Biochemist: The target is a hepatic lectin-like protein from the mite Leptotrombidium deliense, possibly just one domain of it, and the binder is a 63-residue minibinder.

Target sequence: MTTFKNRIKICSSLNAFVLMIDTEFENAFIRENFVGKYWLGALRYPESHNFMKINKSEYVRFTNWRKGEPNNYLQNEYCIETEKGEWNDLSCYEKRFGICEKPIGIGVTVWTEWRISNC

Starting binder: MRQIFAAQFKKEDGEVKLLIVDVESDDPEEVKLFRELVAAAKGSQPYVLAALANTPEEFLKYL

Predicted starting complex, target first:
Amino acid sequence: MTTFKNRIKICSSLNAFVLMIDTEFENAFIRENFVGKYWLGALRYPESHNFMKINKSEYVRFTNWRKGEPNNYLQNEYCIETEKGEWNDLSCYEKRFGICEKPIGIGVTVWTEWRISNC
Amino acid sequence: MRQIFAAQFKKEDGEVKLLIVDVESDDPEEVKLFRELVAAAKGSQPYVLAALANTPEEFLKYL
């Protein structure tokens, strides 16, 4: 688990971006297939009541906030986590898992398995 | 030791992207949670789960 800043660095090292969920279809896939608490690739701006995507300089349009969120309770909750498809604002200094996303094109790509290295 | 897993996600418009998860931790409980996450993602349609690299350099060779 990492801070949000370190998650950005990890995704960059993989030539990827922090996952941002843009549709209900995508949110349902993450909800059903990825157990745990994950960073989303957006930040709250102090001059805005909305979150901005870190990779596209555009406002987050699709959201699925947990009831009562975002609340910015400690006035330091500039990041987003998702758990079981429900979103919550939190401090970017918390530690969470992360998903990186990397577009690879239109069509079907067949993956080959990689073996686990035992070192 | 670091473990990197990826799955394919096909969007409704036909665009495909990788969803990449990783762990680099000495905490066996964190590694166990990560393995459970990967197991849950396995076998989803229309998605193909592809497995494991230990370094970013190794992972990038398979892209």

What does the site look like?

Structural biologist: The binder's second strand pairs with the target backbone from Cys100 to Gly105. Around it the target presents hydrophobic side chains, including Leu14, Phe25, Phe29, Phe34 and Trp111, and charges at Arg7, Glu26 and Glu101. All structures here, and the effect of every change, are computed predictions rather than measurements.

Biochemist: What does p.Lys10Arg do?

Structural biologist: It is computed to be neutral, so the starting binder remains the working design. Lys10, in the binder's first strand, only grazes target Phe25. Arginine also reaches target Gly107, Val108 and Thr109, but just as lightly.

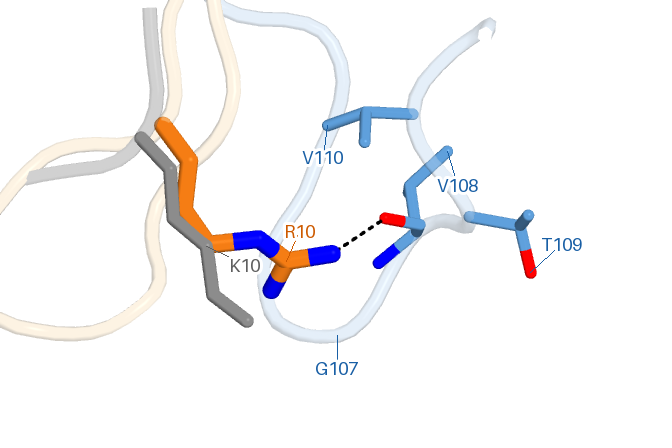
The p.Lys10Arg change, with the old side chain gray, the new one orange and target Gly107 to Val110 blue. Dashes in these pictures mark polar contacts in a single prediction; the description keeps to bonds found in a majority of the models.

Biochemist: And p.Leu63Ala, at the binder's C-terminus?

Structural biologist: It comes out level and is set aside. Alanine gives up most of leucine's packing on target Lys102. Elsewhere a backbone hydrogen bond disappears while binder Val48 settles against target Val110 to Thr112, so gains may offset losses.

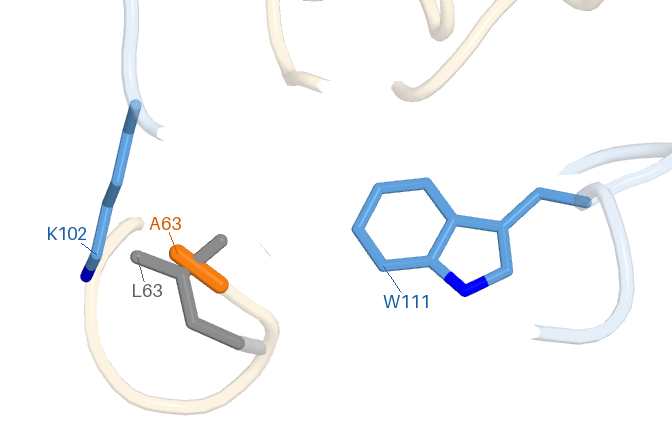
The p.Leu63Ala change beside target Lys102 and Trp111.

Biochemist: What about p.Ile4Tyr in the first strand?

Structural biologist: That is expected to enhance affinity, and the mutant becomes the working design. Isoleucine hardly reaches target Leu14, whereas the longer aromatic side chain rests against it, probably burying more hydrophobic surface. Other contacts shift both ways, with binder Phe5 gaining target Phe34 and binder Leu37 losing target Tyr38.

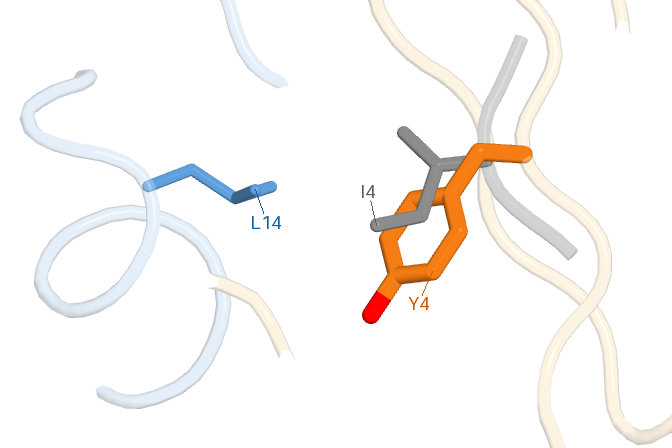
The p.Ile4Tyr change next to target Leu14.

Biochemist: How does p.Phe9Asp fare, in the same strand?

Structural biologist: It is strongly disfavored by the calculation. Binder Phe9 lies against Phe25, Glu26 and Phe29 on a target helix. The mutant cannot be placed reliably, plausibly because aspartate removes aromatic packing and brings a negative charge near that glutamate.

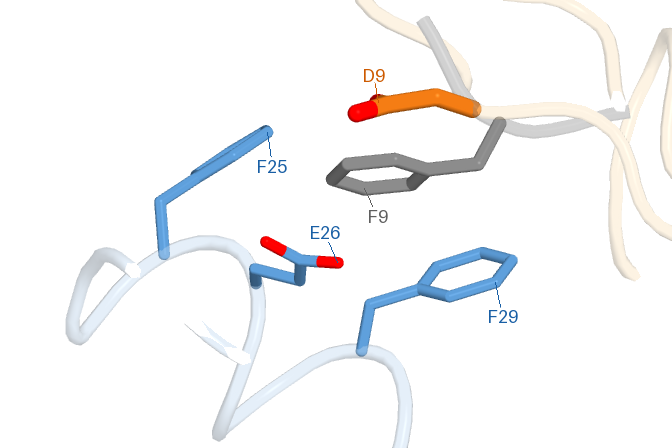
The p.Phe9Asp change laid onto the earlier design's pose, with target Phe25, Glu26 and Phe29.

Biochemist: And p.Ala50Met, in the third strand?

Structural biologist: Predicted affinity is about the same, so alanine stays. It sits against target Trp114, while methionine only brushes target Ser117 and Cys119. The extra length appears to find nothing to fill.

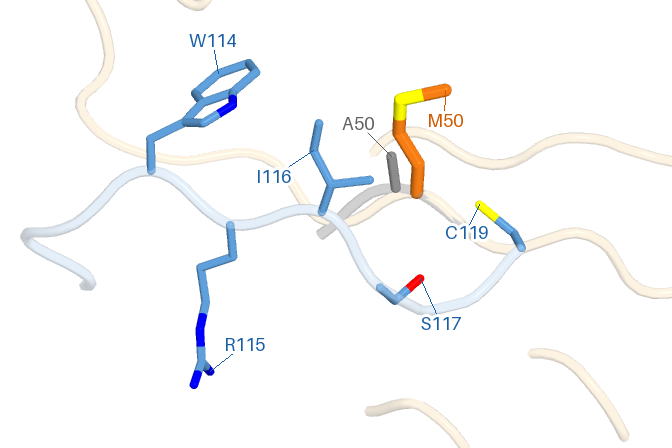
The p.Ala50Met change with target Trp114 to Ser117 and Cys119.

Biochemist: Further along that strand, what of p.Leu52Phe?

Structural biologist: The calculation has no preference, and the working design stands. Both residues make a backbone hydrogen bond with target Ser117 and lean on target Asn118 and Cys119, so the ring adds no new partner.

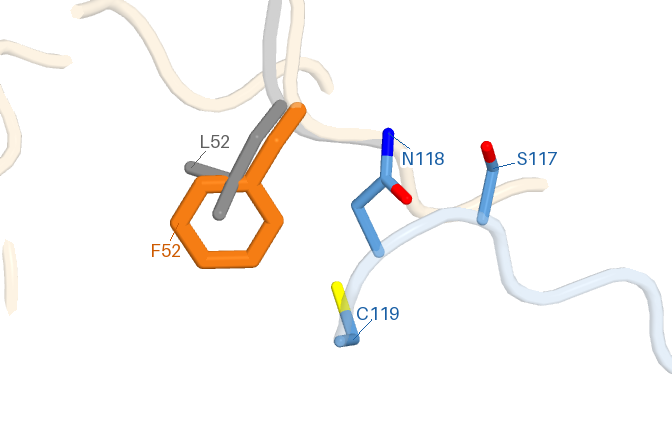
The p.Leu52Phe change beside target Ser117, Asn118 and Cys119.

Biochemist: What happens with p.Arg2Lys/p.Pro56Met?

Structural biologist: The pair ties in the prediction and is not kept. Binder position 2 loses a faint contact with target Ile10. In the binder's second helix, proline meets target Ser13 and Leu14, methionine only Leu14. Packing elsewhere is both gained and lost.

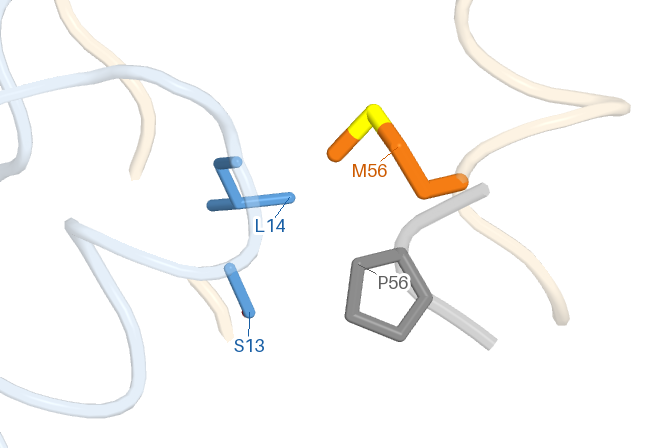
The p.Pro56Met change near target Ser13 and Leu14.

Biochemist: And p.Glu12Tyr/p.Leu52Asp?

Structural biologist: That mutant comes out far behind in the prediction, with no dependable placement. Beforehand, Glu12 in a binder loop rests on target Phe25, and binder Leu52 on target Asn118 and Cys119. Aspartate is a poor strand former and tyrosine might crowd the loop, but either change could be responsible.

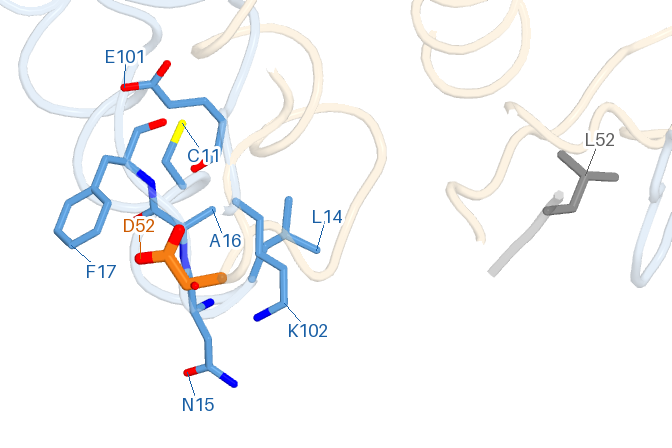
The p.Leu52Asp change laid onto the earlier design's pose, with target residues including Leu14, Asn15, Glu101 and Lys102.

Biochemist: What about p.Leu52Lys?

Structural biologist: It is favored by the calculation and joins the working design. Lysine keeps the packing on target Cys119 but loses that on Asn118 and the backbone bond to Ser117, while binder Ala50 picks up target Ile116. The strand may settle differently, though these contacts do not clearly explain the gain.

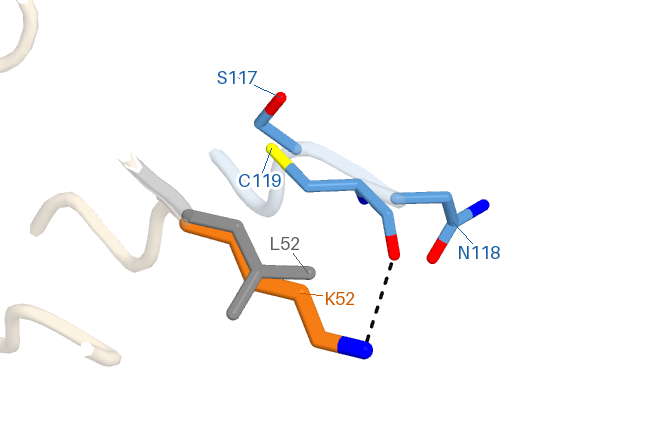
The p.Leu52Lys change with target Ser117, Asn118 and Cys119.

Biochemist: How does p.Tyr47Trp/p.Leu60Val compare?

Structural biologist: It is expected to reduce affinity and is dropped. In the binder's loop, tryptophan retains tyrosine's contacts with target Trp111 and Thr112 and adds a hydrogen bond to the Trp111 backbone. Valine, in the second helix, still meets target Leu14. However, binder Leu18 loses target Ile104 and binder Ala50 loses target Ile116. That lost packing may outweigh the new bond, though neither change can be singled out.

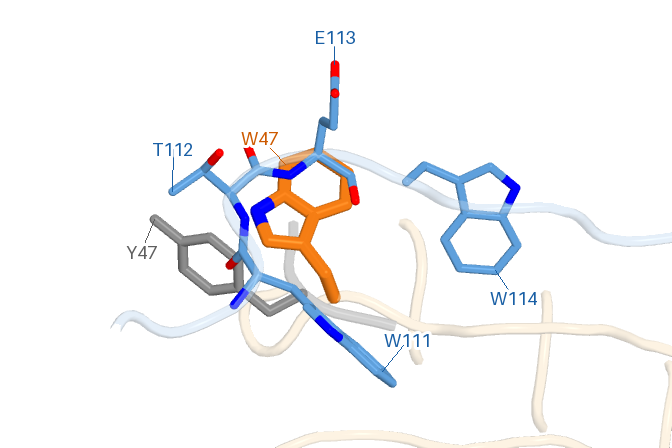
The p.Tyr47Trp change alongside target Trp111 to Trp114.

Biochemist: And p.Lys10Arg/p.Leu18Ile?

Structural biologist: Together they are computed to make little difference, so neither is adopted. Arginine now hydrogen-bonds to target Thr109. Isoleucine preserves the second strand's backbone bond to target Lys102 and its packing on Ile104 and Trp111, adding Val110. Why the extra contacts bring no benefit is unclear.

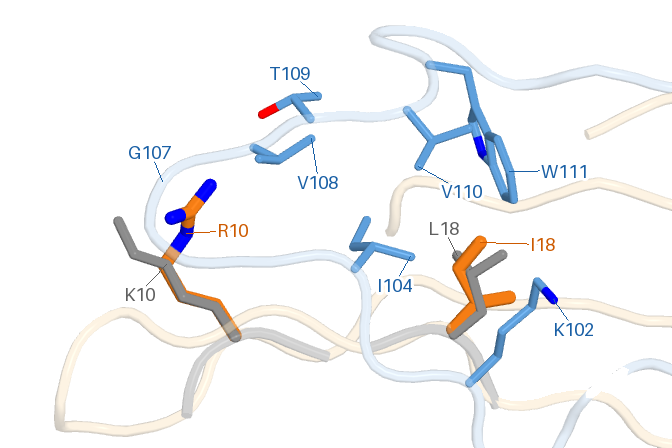
The p.Lys10Arg/p.Leu18Ile changes with target residues including Lys102, Ile104, Thr109, Val110 and Trp111.

Biochemist: What about p.Lys10Arg/p.Ala51Val?

Structural biologist: This mutant comes out ahead in the prediction and becomes the working design. Where lysine skimmed target Phe25, arginine hydrogen-bonds to target Thr109 and the Val108 backbone. Valine, like alanine, scarcely meets target Ser117 and Cys119, but its branched shape may steady the third strand. The earlier mutants with this arginine were neutral, so valine or the combination may matter, although valine is never tested alone.

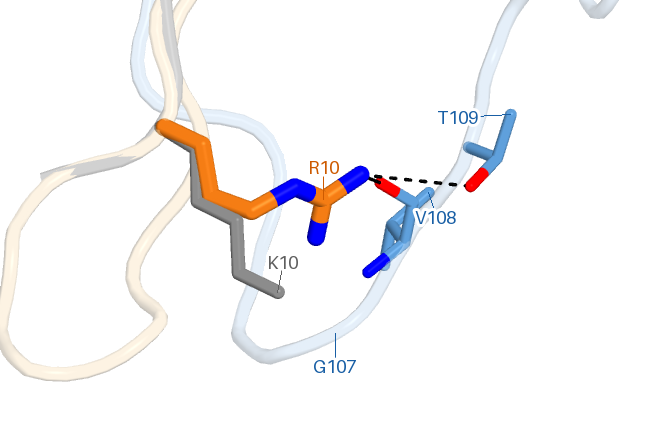
The p.Lys10Arg change beside target Gly107, Val108 and Thr109.

Biochemist: What does p.Ala50Trp do?

Structural biologist: It is computed to be highly unfavorable. Tryptophan keeps the backbone bonds to target Arg115 and Ser117 and the contact with Ile116, and adds Trp114. Yet binder Gln8 and Gly14 lose hydrogen bonds to target Val110 and Gly107, respectively. Since flexible methionine was tolerated earlier, rigid bulk here may be what strains the wider interface.

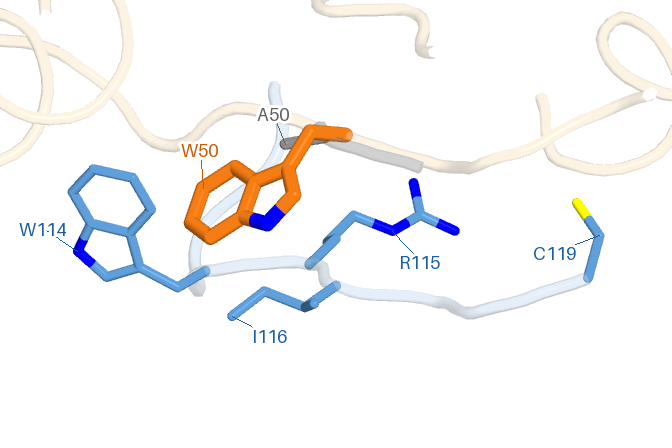
The p.Ala50Trp change with target Trp114, Arg115, Ile116 and Cys119.

Biochemist: And p.Gln3Arg/p.Pro46Ile?

Structural biologist: The pair is expected to enhance affinity, and both enter the working design. Binder position 3 only grazes target Cys119 either way. In the loop, proline hardly reaches target Trp114, whereas isoleucine nestles against target Phe29, a suitable hydrophobic partner. The second strand also gains packing, although two hydrogen bonds go elsewhere. Isoleucine makes the more visible difference, but the credit cannot be divided.

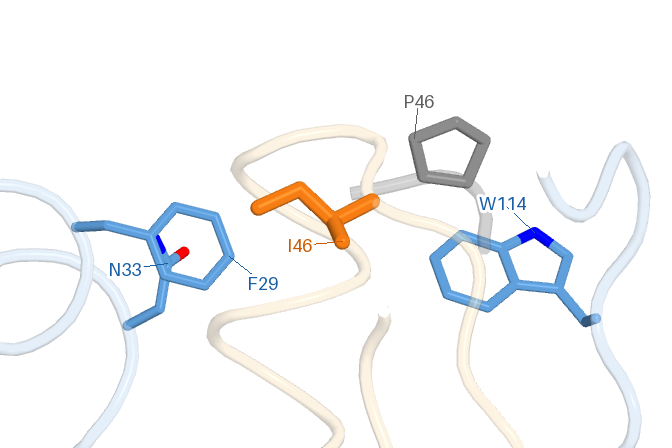
The p.Pro46Ile change among target Phe29, Asn33 and Trp114.

Biochemist: What comes of the charge reversal p.Glu12Lys?

Structural biologist: It is neither favored nor disfavored by the calculation, so glutamate remains. Both side chains lie on target Phe25, suggesting that this contact uses their hydrocarbon portions more than their charges.

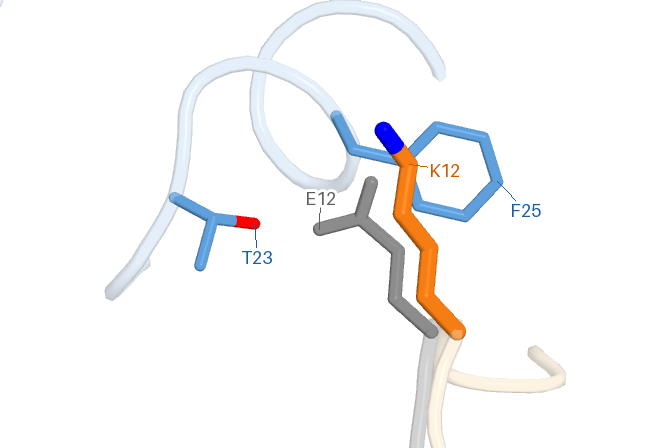
The p.Glu12Lys change near target Thr23 and Phe25.

Biochemist: And p.Lys52Asn?

Structural biologist: Modelled affinity holds steady, and lysine stays. In the current pose, lysine both lies against target Asn118 and hydrogen-bonds to its backbone. Asparagine keeps only the bond, so that packing seems dispensable.

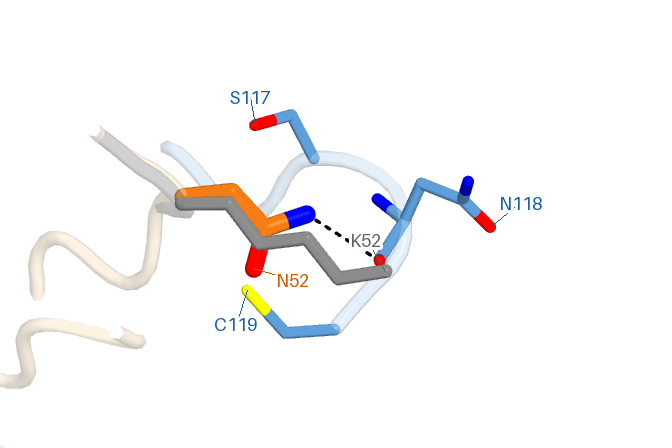
The p.Lys52Asn change beside target Ser117, Asn118 and Cys119.

Biochemist: In the first helix, what about p.Phe34Leu/p.Ala41Glu?

Structural biologist: It is expected to reduce affinity sharply. Leucine at binder position 34 still contacts target Cys119, and glutamate presses on target Trp114, which alanine only skimmed. Meanwhile the second strand loses packing on target Val108 and Lys102. A smaller hydrophobic residue or a new charge might shift the helix and its neighbors, but their effects are not separated.

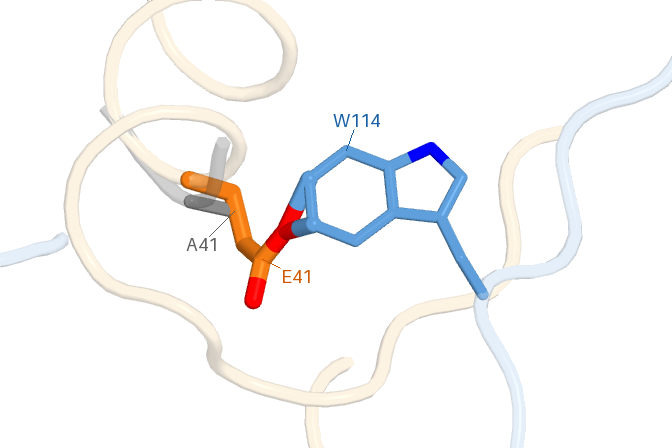
The p.Ala41Glu change next to target Trp114.

Biochemist: How does p.Leu49Asp fare?

Structural biologist: It falls far behind in the prediction. Like leucine, aspartate contacts target Trp111 and Arg115, and it even forms a salt bridge with the arginine. But the binder's second strand loses packing on target Lys102 and Ile99. The charge pair probably cannot repay the loss of a hydrophobic third-strand residue beside tryptophan.

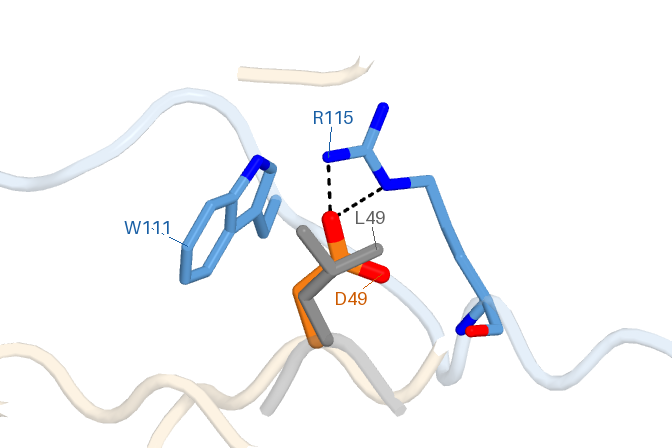
The p.Leu49Asp change with target Trp111 and Arg115.

Biochemist: And p.Phe5Trp/p.Ile20Gly?

Structural biologist: That mutant is heavily disfavored by the calculation, and its position on the target is uncertain. In the working design, binder Phe5 meets target Phe34, while binder Ile20 pairs with the backbone of target Cys100 and rests on Lys102. Glycine could loosen that strand, tryptophan could be too large, or both.

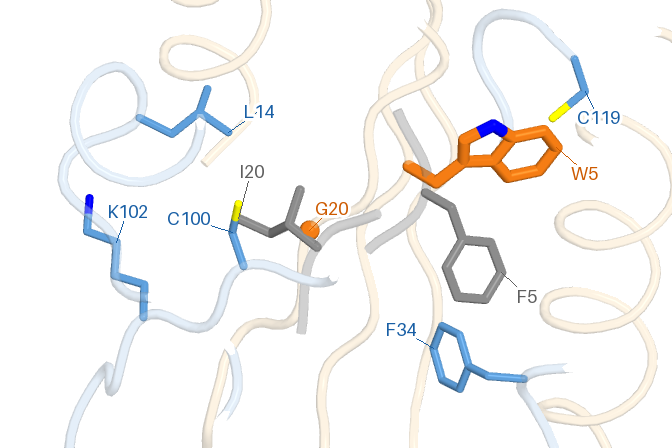
The p.Phe5Trp/p.Ile20Gly changes laid onto the earlier design's pose, with target Leu14, Phe34, Cys100, Lys102 and Cys119.

Biochemist: Which design is best overall?

Structural biologist: The one carrying p.Gln3Arg/p.Ile4Tyr/p.Lys10Arg/p.Pro46Ile/p.Ala51Val/p.Leu52Lys. It comes out far ahead of the start in the prediction, with a confidently modelled interface.

Its sequence: MRRYFAAQFRKEDGEVKLLIVDVESDDPEEVKLFRELVAAAKGSQIYVLAVKANTPEEFLKYL

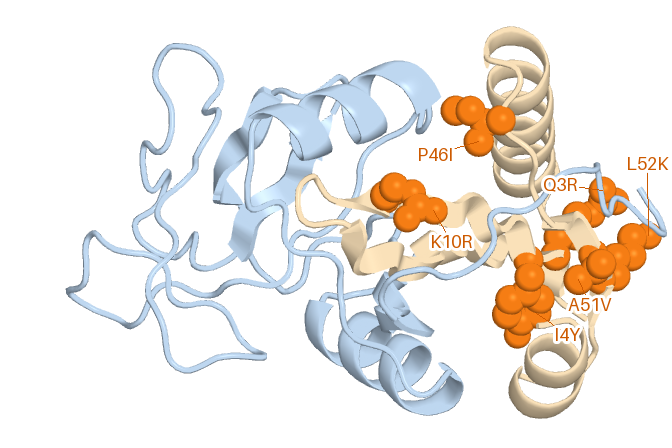
The whole final complex, with the target pale blue, the binder pale orange and side chains that differ from the start as orange spheres.

Biochemist: So what does this target want from a binder?

Structural biologist: The predictions favor backbone pairing along two stretches: binder Val16, Leu18 and Ile20 with the target's Cys100 to Gly105 strand, and binder Val48 and Ala50 with target Arg115 and Ser117. Around these they favor aromatic or aliphatic side chains, with binder Phe9 on target Phe25 and Phe29, binder Tyr4 on target Leu14, and binder Leu49 on target Trp111. The best design also sets its Ile46 against target Phe29, and its Phe5 and Leu19 against target Phe34.

Polar contacts complete the model. Binder Lys17 pairs with target Glu26 and Glu101, and binder Asp22 with target Arg7, though neither position is varied. Binder Arg10 arrives together with Val51, and binder position 52 does well with lysine or asparagine.

The predictions argue against aspartate at binder positions 9 and 49, even where it gains a salt bridge, and against tryptophan at 50. They also disfavor, as pairs, p.Glu12Tyr/p.Leu52Asp, p.Phe34Leu/p.Ala41Glu, p.Phe5Trp/p.Ile20Gly and, less severely, p.Tyr47Trp/p.Leu60Val. A new local contact seems to count for little when packing along the binder's second strand gives way.